# Editing a nanobody against an iron-molybdenum cofactor biosynthesis domain

The target is a dinitrogenase iron-molybdenum cofactor biosynthesis domain-containing protein from unclassified Desulfobacterales, or possibly one domain of it.

Target sequence: MKVAIPAWAGLVSTVFDFAHFLVLVELDSGEEVSRSEFPLDENPSVLRAGILSRHGVDVLICGAISRPLATAVAGYGIEIISFVSGIVDEVLDAYLTGQLAEARFLLPGGPASGGRLWKAANLSEMPRRQIRGT

Starting nanobody sequence: QVQLVESGGGLVQAGGSLRLSCAASGFTLSNYLAWWYRQAPGKEREWVAAIFPNDSDTWYADSVKGRFTISRDNAKNTVYLQMNSLKPEDTAVYYCNVIPADGGRRGGEYWGQGTQVTVSA

In silico complex, binder last:
Amino acid sequence: MKVAIPAWAGLVSTVFDFAHFLVLVELDSGEEVSRSEFPLDENPSVLRAGILSRHGVDVLICGAISRPLATAVAGYGIEIISFVSGIVDEVLDAYLTGQLAEARFLLPGGPASGGRLWKAANLSEMPRRQIRGT
Amino acid sequence: QVQLVESGGGLVQAGGSLRLSCAASGFTLSNYLAWWYRQAPGKEREWVAAIFPNDSDTWYADSVKGRFTISRDNAKNTVYLQMNSLKPEDTAVYYCNVIPADGGRRGGEYWGQGTQVTVSA
């Protein structure tokens, strides 16, 4: 089974449509067998569903995803687990142990996020900062 | 100086409308995922609406679908929240938050200071 995770600097990318890299993880019997990265910068969002299909991806675990791209990915029979946030390795472990529904992995705006008031409180703990990299 | 500033809050009767603005200075919003959040007295902060970079897609909390509209104007470097059919339960401080769309979500993004919306019965 192959899992794809759009990522940057070890973190799940906020929006798949704008991601720079795709982490491809081969799983066998619930264990990671291999991992590779595929650069996305030369591939506009309209091509990304085809890229997943050509790499034999079974499951996409991502952050936000536009509706047209999600429709295209699902059209290839790829399962989508969207509006996920966190460290790639922690997200992958949570997927393998059935813990991805926990609030620490939830990016607001997804189908599962409505009505989760305590998630909003966790966001209130974020520090104020200047924009990094400017 | 880098800033993110909300405006447009105020007192309005139930059924009324308000338009909130979130203006960025010192950086460009076009590559940012933007959210509106709100926090009512004694409640946890909750997300309200989100907008993808370049108006490519939008998302809404169930409690505001059909009543609120998020939009952006990249020429004015501003995100908007049009709030219609306001109810007393919409009373809250409204915040905007922006995060780079291409990166990971971890700490340190920009938040505004908030703008008060009060909806009277």
């Amino acid at each position: 089974m192959k899992v794809a995770i759009p990522a940057w600097a070890g973190l799940v990318s906020t929006v798949f449509d704008f991601a720079h890299f795709l982490v491809l993880v081969e799983l066998d019997s619930g264990e990671e067998v291999s991992r590779s990265e595929f650069p996305l910068d030369e591939n506009p969002s309209v091509l990304r569903a085809g890229i997943l299909s050509r790499h034999g991806v079974d499951v996409l675990i991502c952050g936000a995803i536009s509706r047209p791209l999600a429709t295209a990915v699902a059209g290839y029979g790829i399962e989508i687990i969207s509006f996920v946030s966190g460290i790639v390795d922690e997200v992958l472990d949570a997927y393998l142990t059935g813990q991805l529904a926990e609030a620490r992995f939830l990016l607001p705006g997804g189908p599962a996020s409505g009505g989760r008031l305590w998630k909003a409180a966790n966001l209130s703990e974020m520090p104020r900062r200047q924009i990094r990299g400017t | 100086q880098v800033q993110l500033v909300e405006s447009g809050g105020g007192l309005v009767q139930a059924g009324g409308s308000l338009r909130l603005s979130c203006a960025a200075s010192g950086f460009t919003l076009s590559n940012y995922l933007a959210w509106w959040y709100r926090q009512a007295p004694g409640k946890e902060r909750e997300w309200v609406a989100a907008i993808f970079p370049n108006d490519s897609d939008t998302w809404y909390a169930d409690s505001v679908k059909g009543r609120f509209t998020i939009s952006r104007d990249n020429a004015k470097n501003t995100v908007y929240l049009q709030m219609n059919s306001l109810k007393p339960e919409d009373t809250a401080v409204y915040y905007c938050n922006v995060i780079p769309a291409d990166g990971g979500r971890r700490g340190g993004e920009y938040w505004g200071q908030g703008t008060q919306v009060t909806v009277s019965a």

Numbering runs sequentially along each chain, not by an antibody scheme. All structures and effects of edits here are computed rather than measured.

The site is mostly loops, chiefly the target stretches from Trp8 to His20, Ala64 to Arg67 and Leu106 to Pro111. The binder's CDR3 loop lies along the first, its CDR2 covers the second, and its Arg105 and framework Trp47 meet the third. Each variant is made from the best design so far, called the parent, and compared with it.

## F52Y and Y110F

For binding to the target, is this variant an upgrade or a downgrade?

Result: A predicted downgrade. Binder Tyr52 keeps phenylalanine's contacts with target Val15, Ala64, Ile65 and Ser66, and adds a hydrogen bond to the Ile65 backbone. However, the binder shifts and its Leu33 leaves target Val15, which may offset the new bond. Binder position 110 makes no lasting contact either way, though its edit may share the blame.

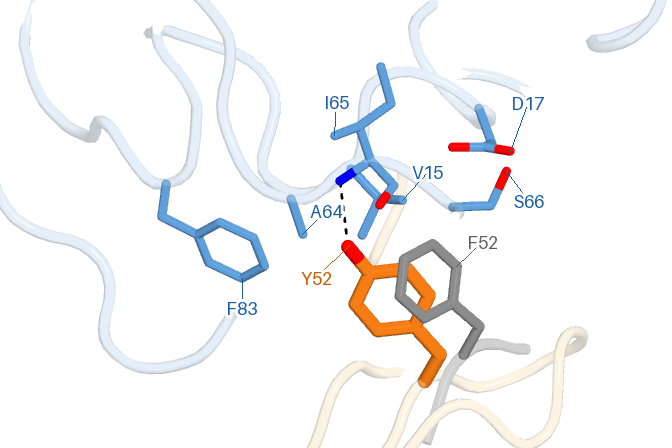
F52Y near target Val15, Ala64, Ile65 and Ser66, with the old side chain gray, the new one orange and target residues blue. The close-ups each come from a single predicted structure, whose polar contacts are dashed; the text goes by what most predictions agree on, which may be fewer bonds.

## A101F

Does A101F improve, impair or maintain binding?

Result: It likely impairs binding severely. In the parent, CDR3's Ala101 rests against target Val15 and Phe18 and forms a backbone-to-backbone hydrogen bond with Val15. With phenylalanine, no reliable binding arrangement emerges. Backbones this close probably leave too little room for a ring.

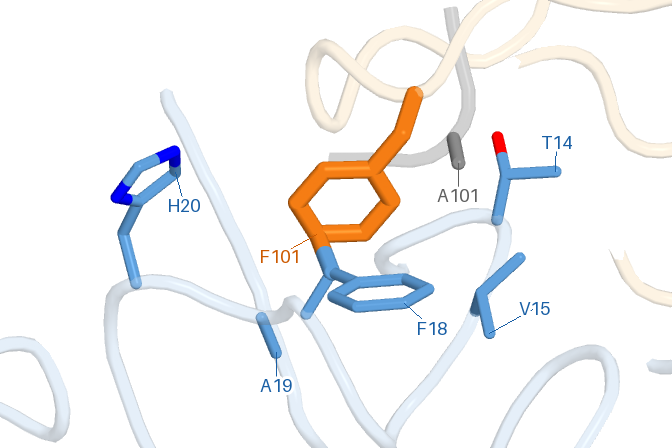
A101F beside target Thr14, Val15 and Phe18.

## G107D and Y110N

If these edits are made, does binding suffer?

Result: Yes, it is expected to suffer. Neither CDR3 position holds on to the target before or after, yet the binder moves and its Arg106 loses target Leu11. An indirect change in loop shape is one possible cause.

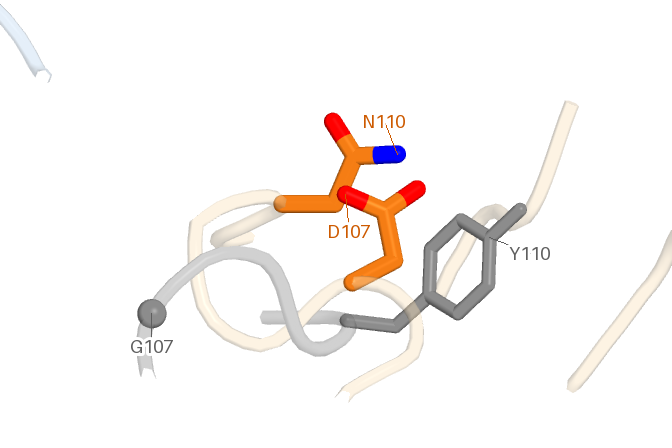
G107D and Y110N, with the old binder laid onto the new pose and no target residue close enough to draw.

## D102N

Is the D102N variant a step up or a step down?

Result: A predicted step down. CDR3's Asp102 touches target Phe18 and His20 and hydrogen-bonds to the histidine, whereas the variant cannot be placed with confidence. Asparagine is similar in size but neutral, which suggests that the acidic group matters.

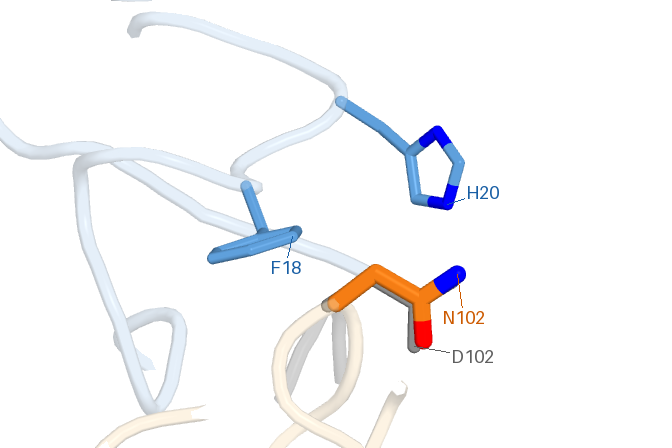
D102N beside target Phe18 and His20.

## P53Q and Y110G

Do these edits strengthen binding, weaken it or leave it alone?

Result: They likely weaken it greatly. CDR2's Pro53 lies against target Phe18 in the parent, while binder Tyr110 has no steady partner. The variant's placement is uncertain. Losing a rigid proline and gaining a flexible glycine could each loosen a loop.

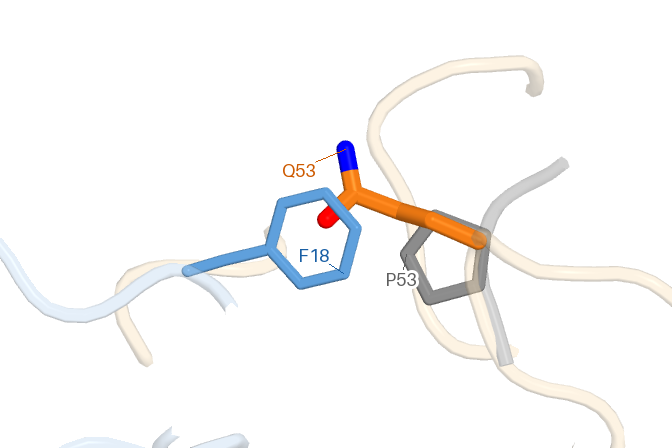
P53Q near target Phe18, with the variant laid onto the parent's pose.

## T58G and Y110M

Would this pair of edits hurt binding?

Result: Yes, predicted binding weakens. CDR2 position 58 bonds to target Arg67 through its backbone, so glycine keeps that link, and binder position 110 stays unengaged. The binder shifts, however: its Phe52 trades target Val15 and Ser66 for Phe83, and its Asp57 also leaves Ser66. New contacts elsewhere apparently do not compensate.

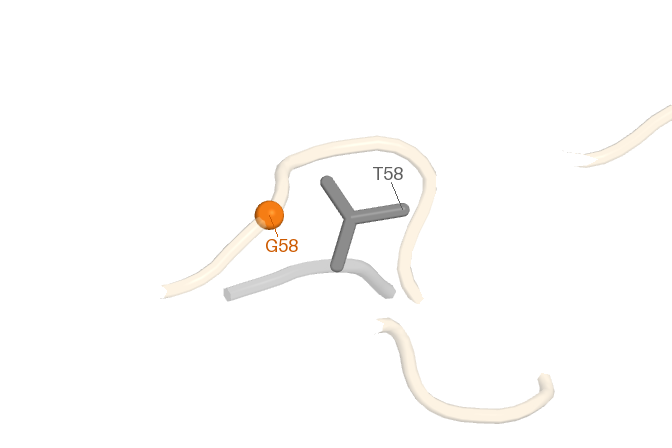
T58G, with no target residue close enough to draw.

## L33T and Y110F

Is this variant an upgrade or a downgrade?

Result: A large predicted downgrade. CDR1's Leu33 meets target Val15 in the parent, and the variant finds no convincing fit. Shorter, more polar threonine may cover that hydrophobic side chain poorly, though a contribution from Y110F cannot be excluded.

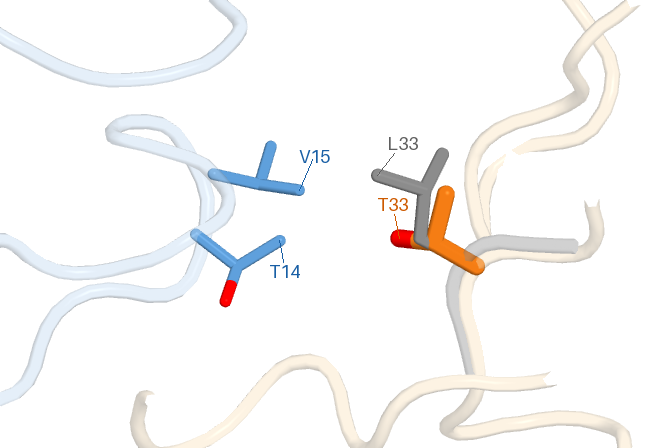
L33T near target Thr14 and Val15, with the variant laid onto the parent's pose.

## A101P

Does A101P improve, impair or maintain binding?

Result: It likely impairs binding badly. Alanine's snug fit against target Val15 and Phe18 gives way to an uncertain complex. Proline lacks an amide hydrogen and restricts the backbone, and either feature could disrupt the pairing with Val15.

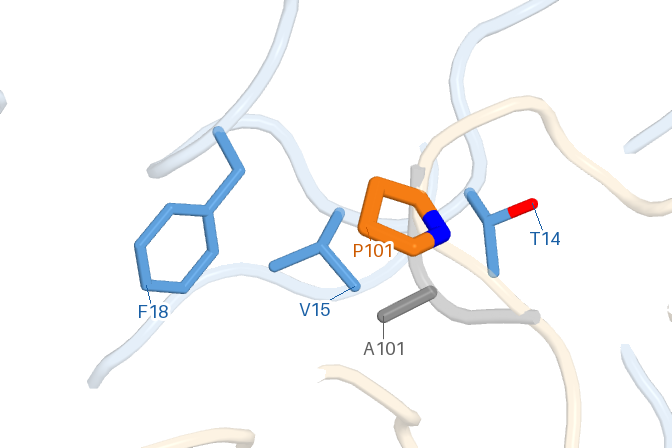
A101P beside target Thr14, Val15 and Phe18.

## F27M and I99M

If both methionines go in, does binding suffer?

Result: No, it is predicted to improve, and this variant becomes the parent. CDR3's Met99 keeps isoleucine's contact with target Thr14 and also reaches Leu107. As the binder resettles, its Tyr37 meets target Pro108 and its Trp59 meets target Pro111. The longer hydrophobic chain is a plausible cause, but F27M in CDR1 could help without any lasting contact.

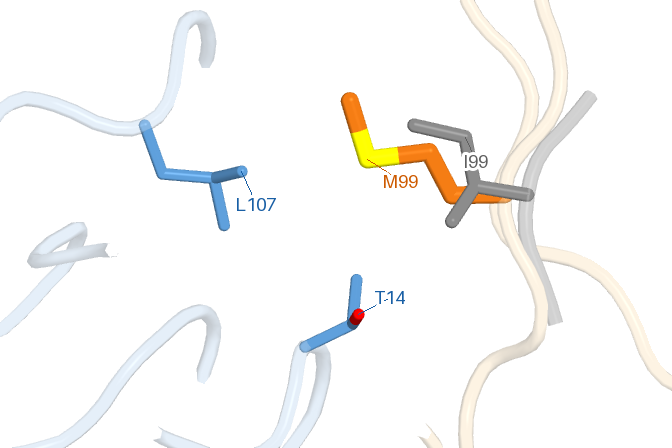
I99M beside target Thr14 and Leu107.

## W35Y and G103R

Is this variant a gain or a loss for binding?

Result: A predicted gain, and both edits carry forward. CDR3's Arg103 preserves glycine's backbone hydrogen bonds to target Thr14 and adds contact with target Trp8, whose broad ring suits a long side chain. CDR1's Tyr35 keeps tryptophan's packing and hydrogen bond with target Pro108, though not its contact with Leu107. This comparison cannot divide the credit.

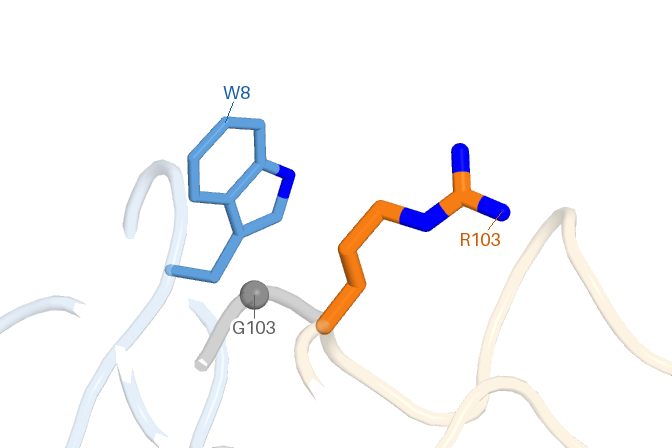
G103R beside target Trp8.

## P100F and A101V

Do these edits help binding, harm it or make no difference?

Result: They likely harm it. Both CDR3 positions keep their contacts, 100 with target Thr14 and 101 with target Val15 and Phe18. But the pose moves, binder Asp102 leaves Phe18, and binder Arg103 loses its bonds to Thr14. The extra bulk may displace these neighbors.

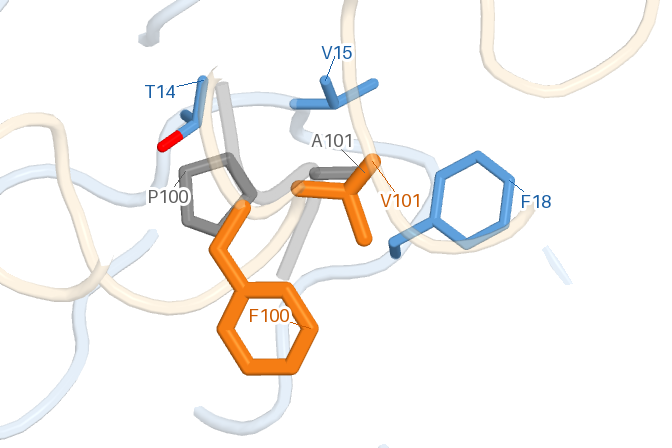
P100F and A101V near target Thr14, Val15 and Phe18.

## F52L and A101L

Would binding suffer with leucine at both positions?

Result: Yes, the predicted loss is large. The parent's Phe52 spans target Val15, Asp17 and Ala64 through Ser66, while the variant has no dependable placement. Leucine may fill the ring's space poorly at binder position 52, crowd position 101, or both.

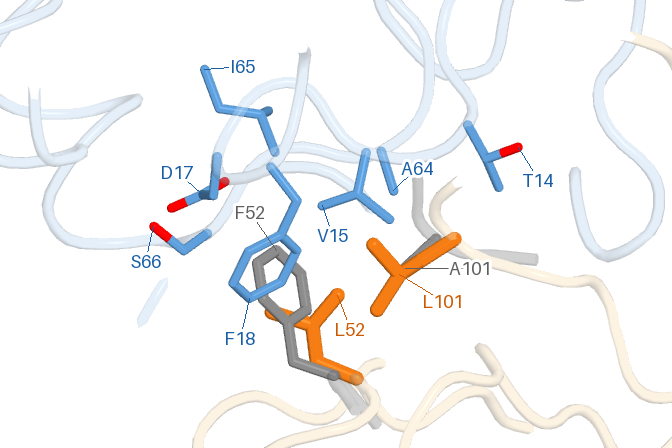
F52L and A101L among target Val15, Asp17, Phe18 and Ala64 through Ser66.

## G108L

Is the G108L variant an upgrade or a downgrade?

Result: A predicted upgrade, making it the new parent. Glycine at this CDR3 position has no steady contact, but leucine reaches target Trp8, which binder Arg103 also touches. Covering more of that hydrophobic ring probably outweighs the lost contact between binder Asp57 and target Ser66.

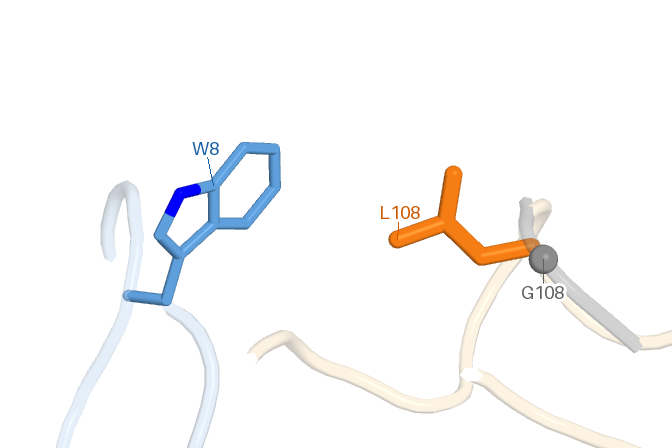
G108L beside target Trp8.

## Y35W

Does restoring tryptophan improve, impair or maintain binding?

Result: It likely impairs binding. In this parent, either ring touches target Leu107 and Pro108 and bonds to the Pro108 backbone. With tryptophan, though, binder Arg105 and Arg106 lose target Leu107 and Ile87, respectively. The smaller tyrosine may leave CDR3 more room to settle.

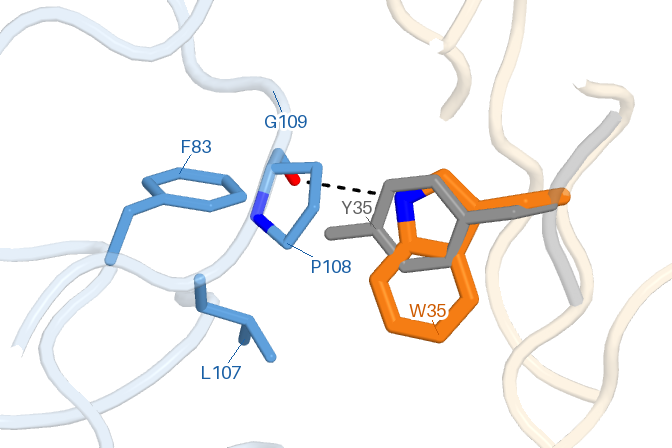
Y35W near target Phe83, Leu107, Pro108 and Gly109.

## L33F

If L33F is made, does binding suffer?

Result: Yes, it is expected to suffer greatly. Binder Phe33 retains leucine's contacts with target Thr14 and Val15 and adds Ala64. Meanwhile, binder Phe52 loses that same alanine, and binder Arg105 loses target Leu107. The new ring may compete for space that is already well filled.

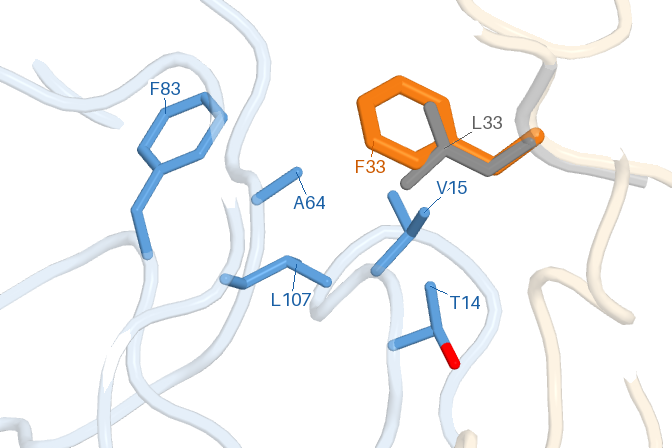
L33F near target Thr14, Val15 and Ala64.

## D102V

Is the D102V variant a step forward or back?

Result: A long step back in predicted binding. Valine's side chain cannot replace aspartate's hydrogen bond to target His20, and no trustworthy pose emerges. Hydrophobicity seems a poor substitute, even beside target Phe18.

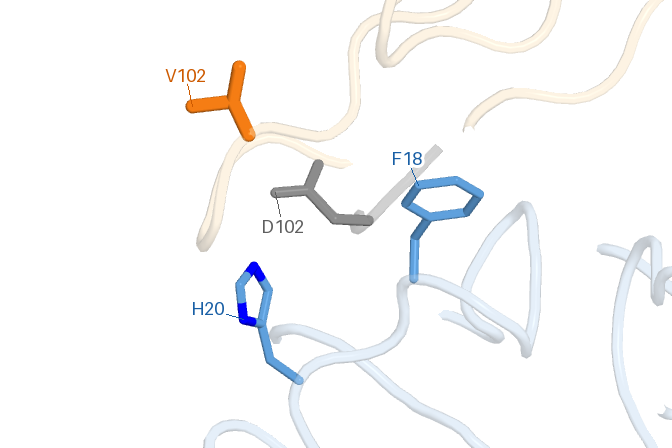
D102V near target Phe18 and His20, with the variant laid onto the parent's pose.

## Y35R and D102W

Do these edits strengthen, weaken or preserve binding?

Result: They likely weaken it sharply. The parent's Tyr35 engages target Leu107 and Pro108 and its Asp102 bonds to target His20, but the variant's position is unresolved. Charge beside a hydrophobic patch, or a bulky ring replacing the acid, could be responsible.

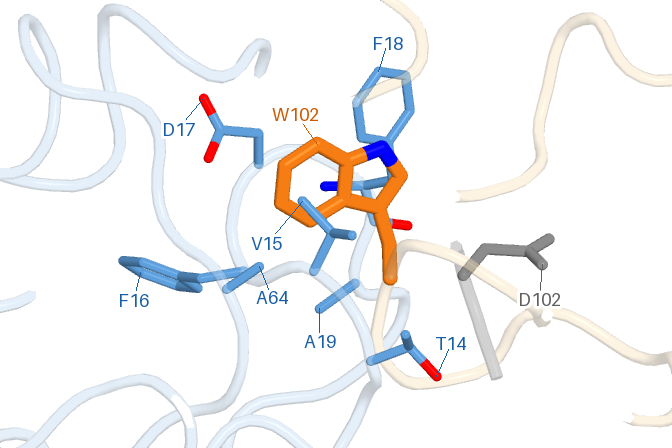
D102W near target Thr14 through Ala19, with the variant laid onto the parent's pose.

## A101V and R103L

Would these edits cost any binding?

Result: Yes, predicted binding falls. Binder Val101 keeps alanine's contacts with target Val15 and Phe18, and binder Leu103 keeps arginine's with target Trp8 and Thr14. The contacts do not explain this loss.

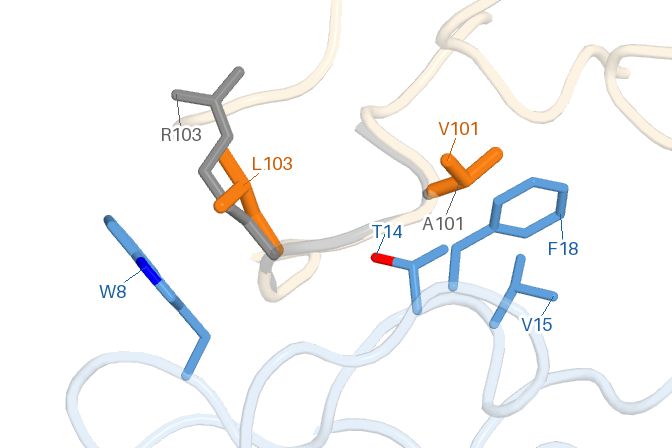
A101V and R103L near target Trp8, Thr14, Val15 and Phe18.

## F27M, W35Y, I99M, G103R and G108L together

The best design carries these five edits and is predicted to bind far better than the start, with a confidently modelled interface.

Final sequence: QVQLVESGGGLVQAGGSLRLSCAASGMTLSNYLAYWYRQAPGKEREWVAAIFPNDSDTWYADSVKGRFTISRDNAKNTVYLQMNSLKPEDTAVYYCNVMPADRGRRGLEYWGQGTQVTVSA

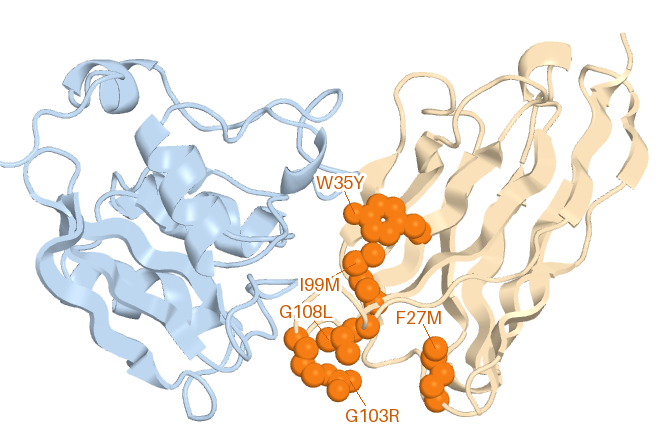
The final complex, with the target pale blue, the binder pale orange and side chains that differ from the start as orange spheres.

## What this target wants from a binder

The predictions favor a CDR3 whose backbone bonds to target Thr14 and Val15, with a small alanine at binder position 101 and an acidic Asp102 facing target His20. Around this core, binder Leu33 and Phe52 cover target Val15, binder Pro53 meets target Phe18, and binder Asp57 forms a salt bridge with target Arg67, supported by binder Thr58 and Trp59.

They also favor covering the surrounding hydrophobic surfaces, with leucine at binder position 108 against target Trp8 and tyrosine rather than tryptophan at 35 against target Pro108. Binder Met99 and Arg103 reach target Leu107 and Trp8, respectively, though neither edit is tested alone.

The predictions disfavor bulk or proline at binder position 101, loss of the acid at 102 and phenylalanine at 33. Variants replacing binder Phe52, Pro53, Thr58 or Tyr110 also fare worse, but always carry another edit. An added contact appears most useful when it leaves the core undisturbed.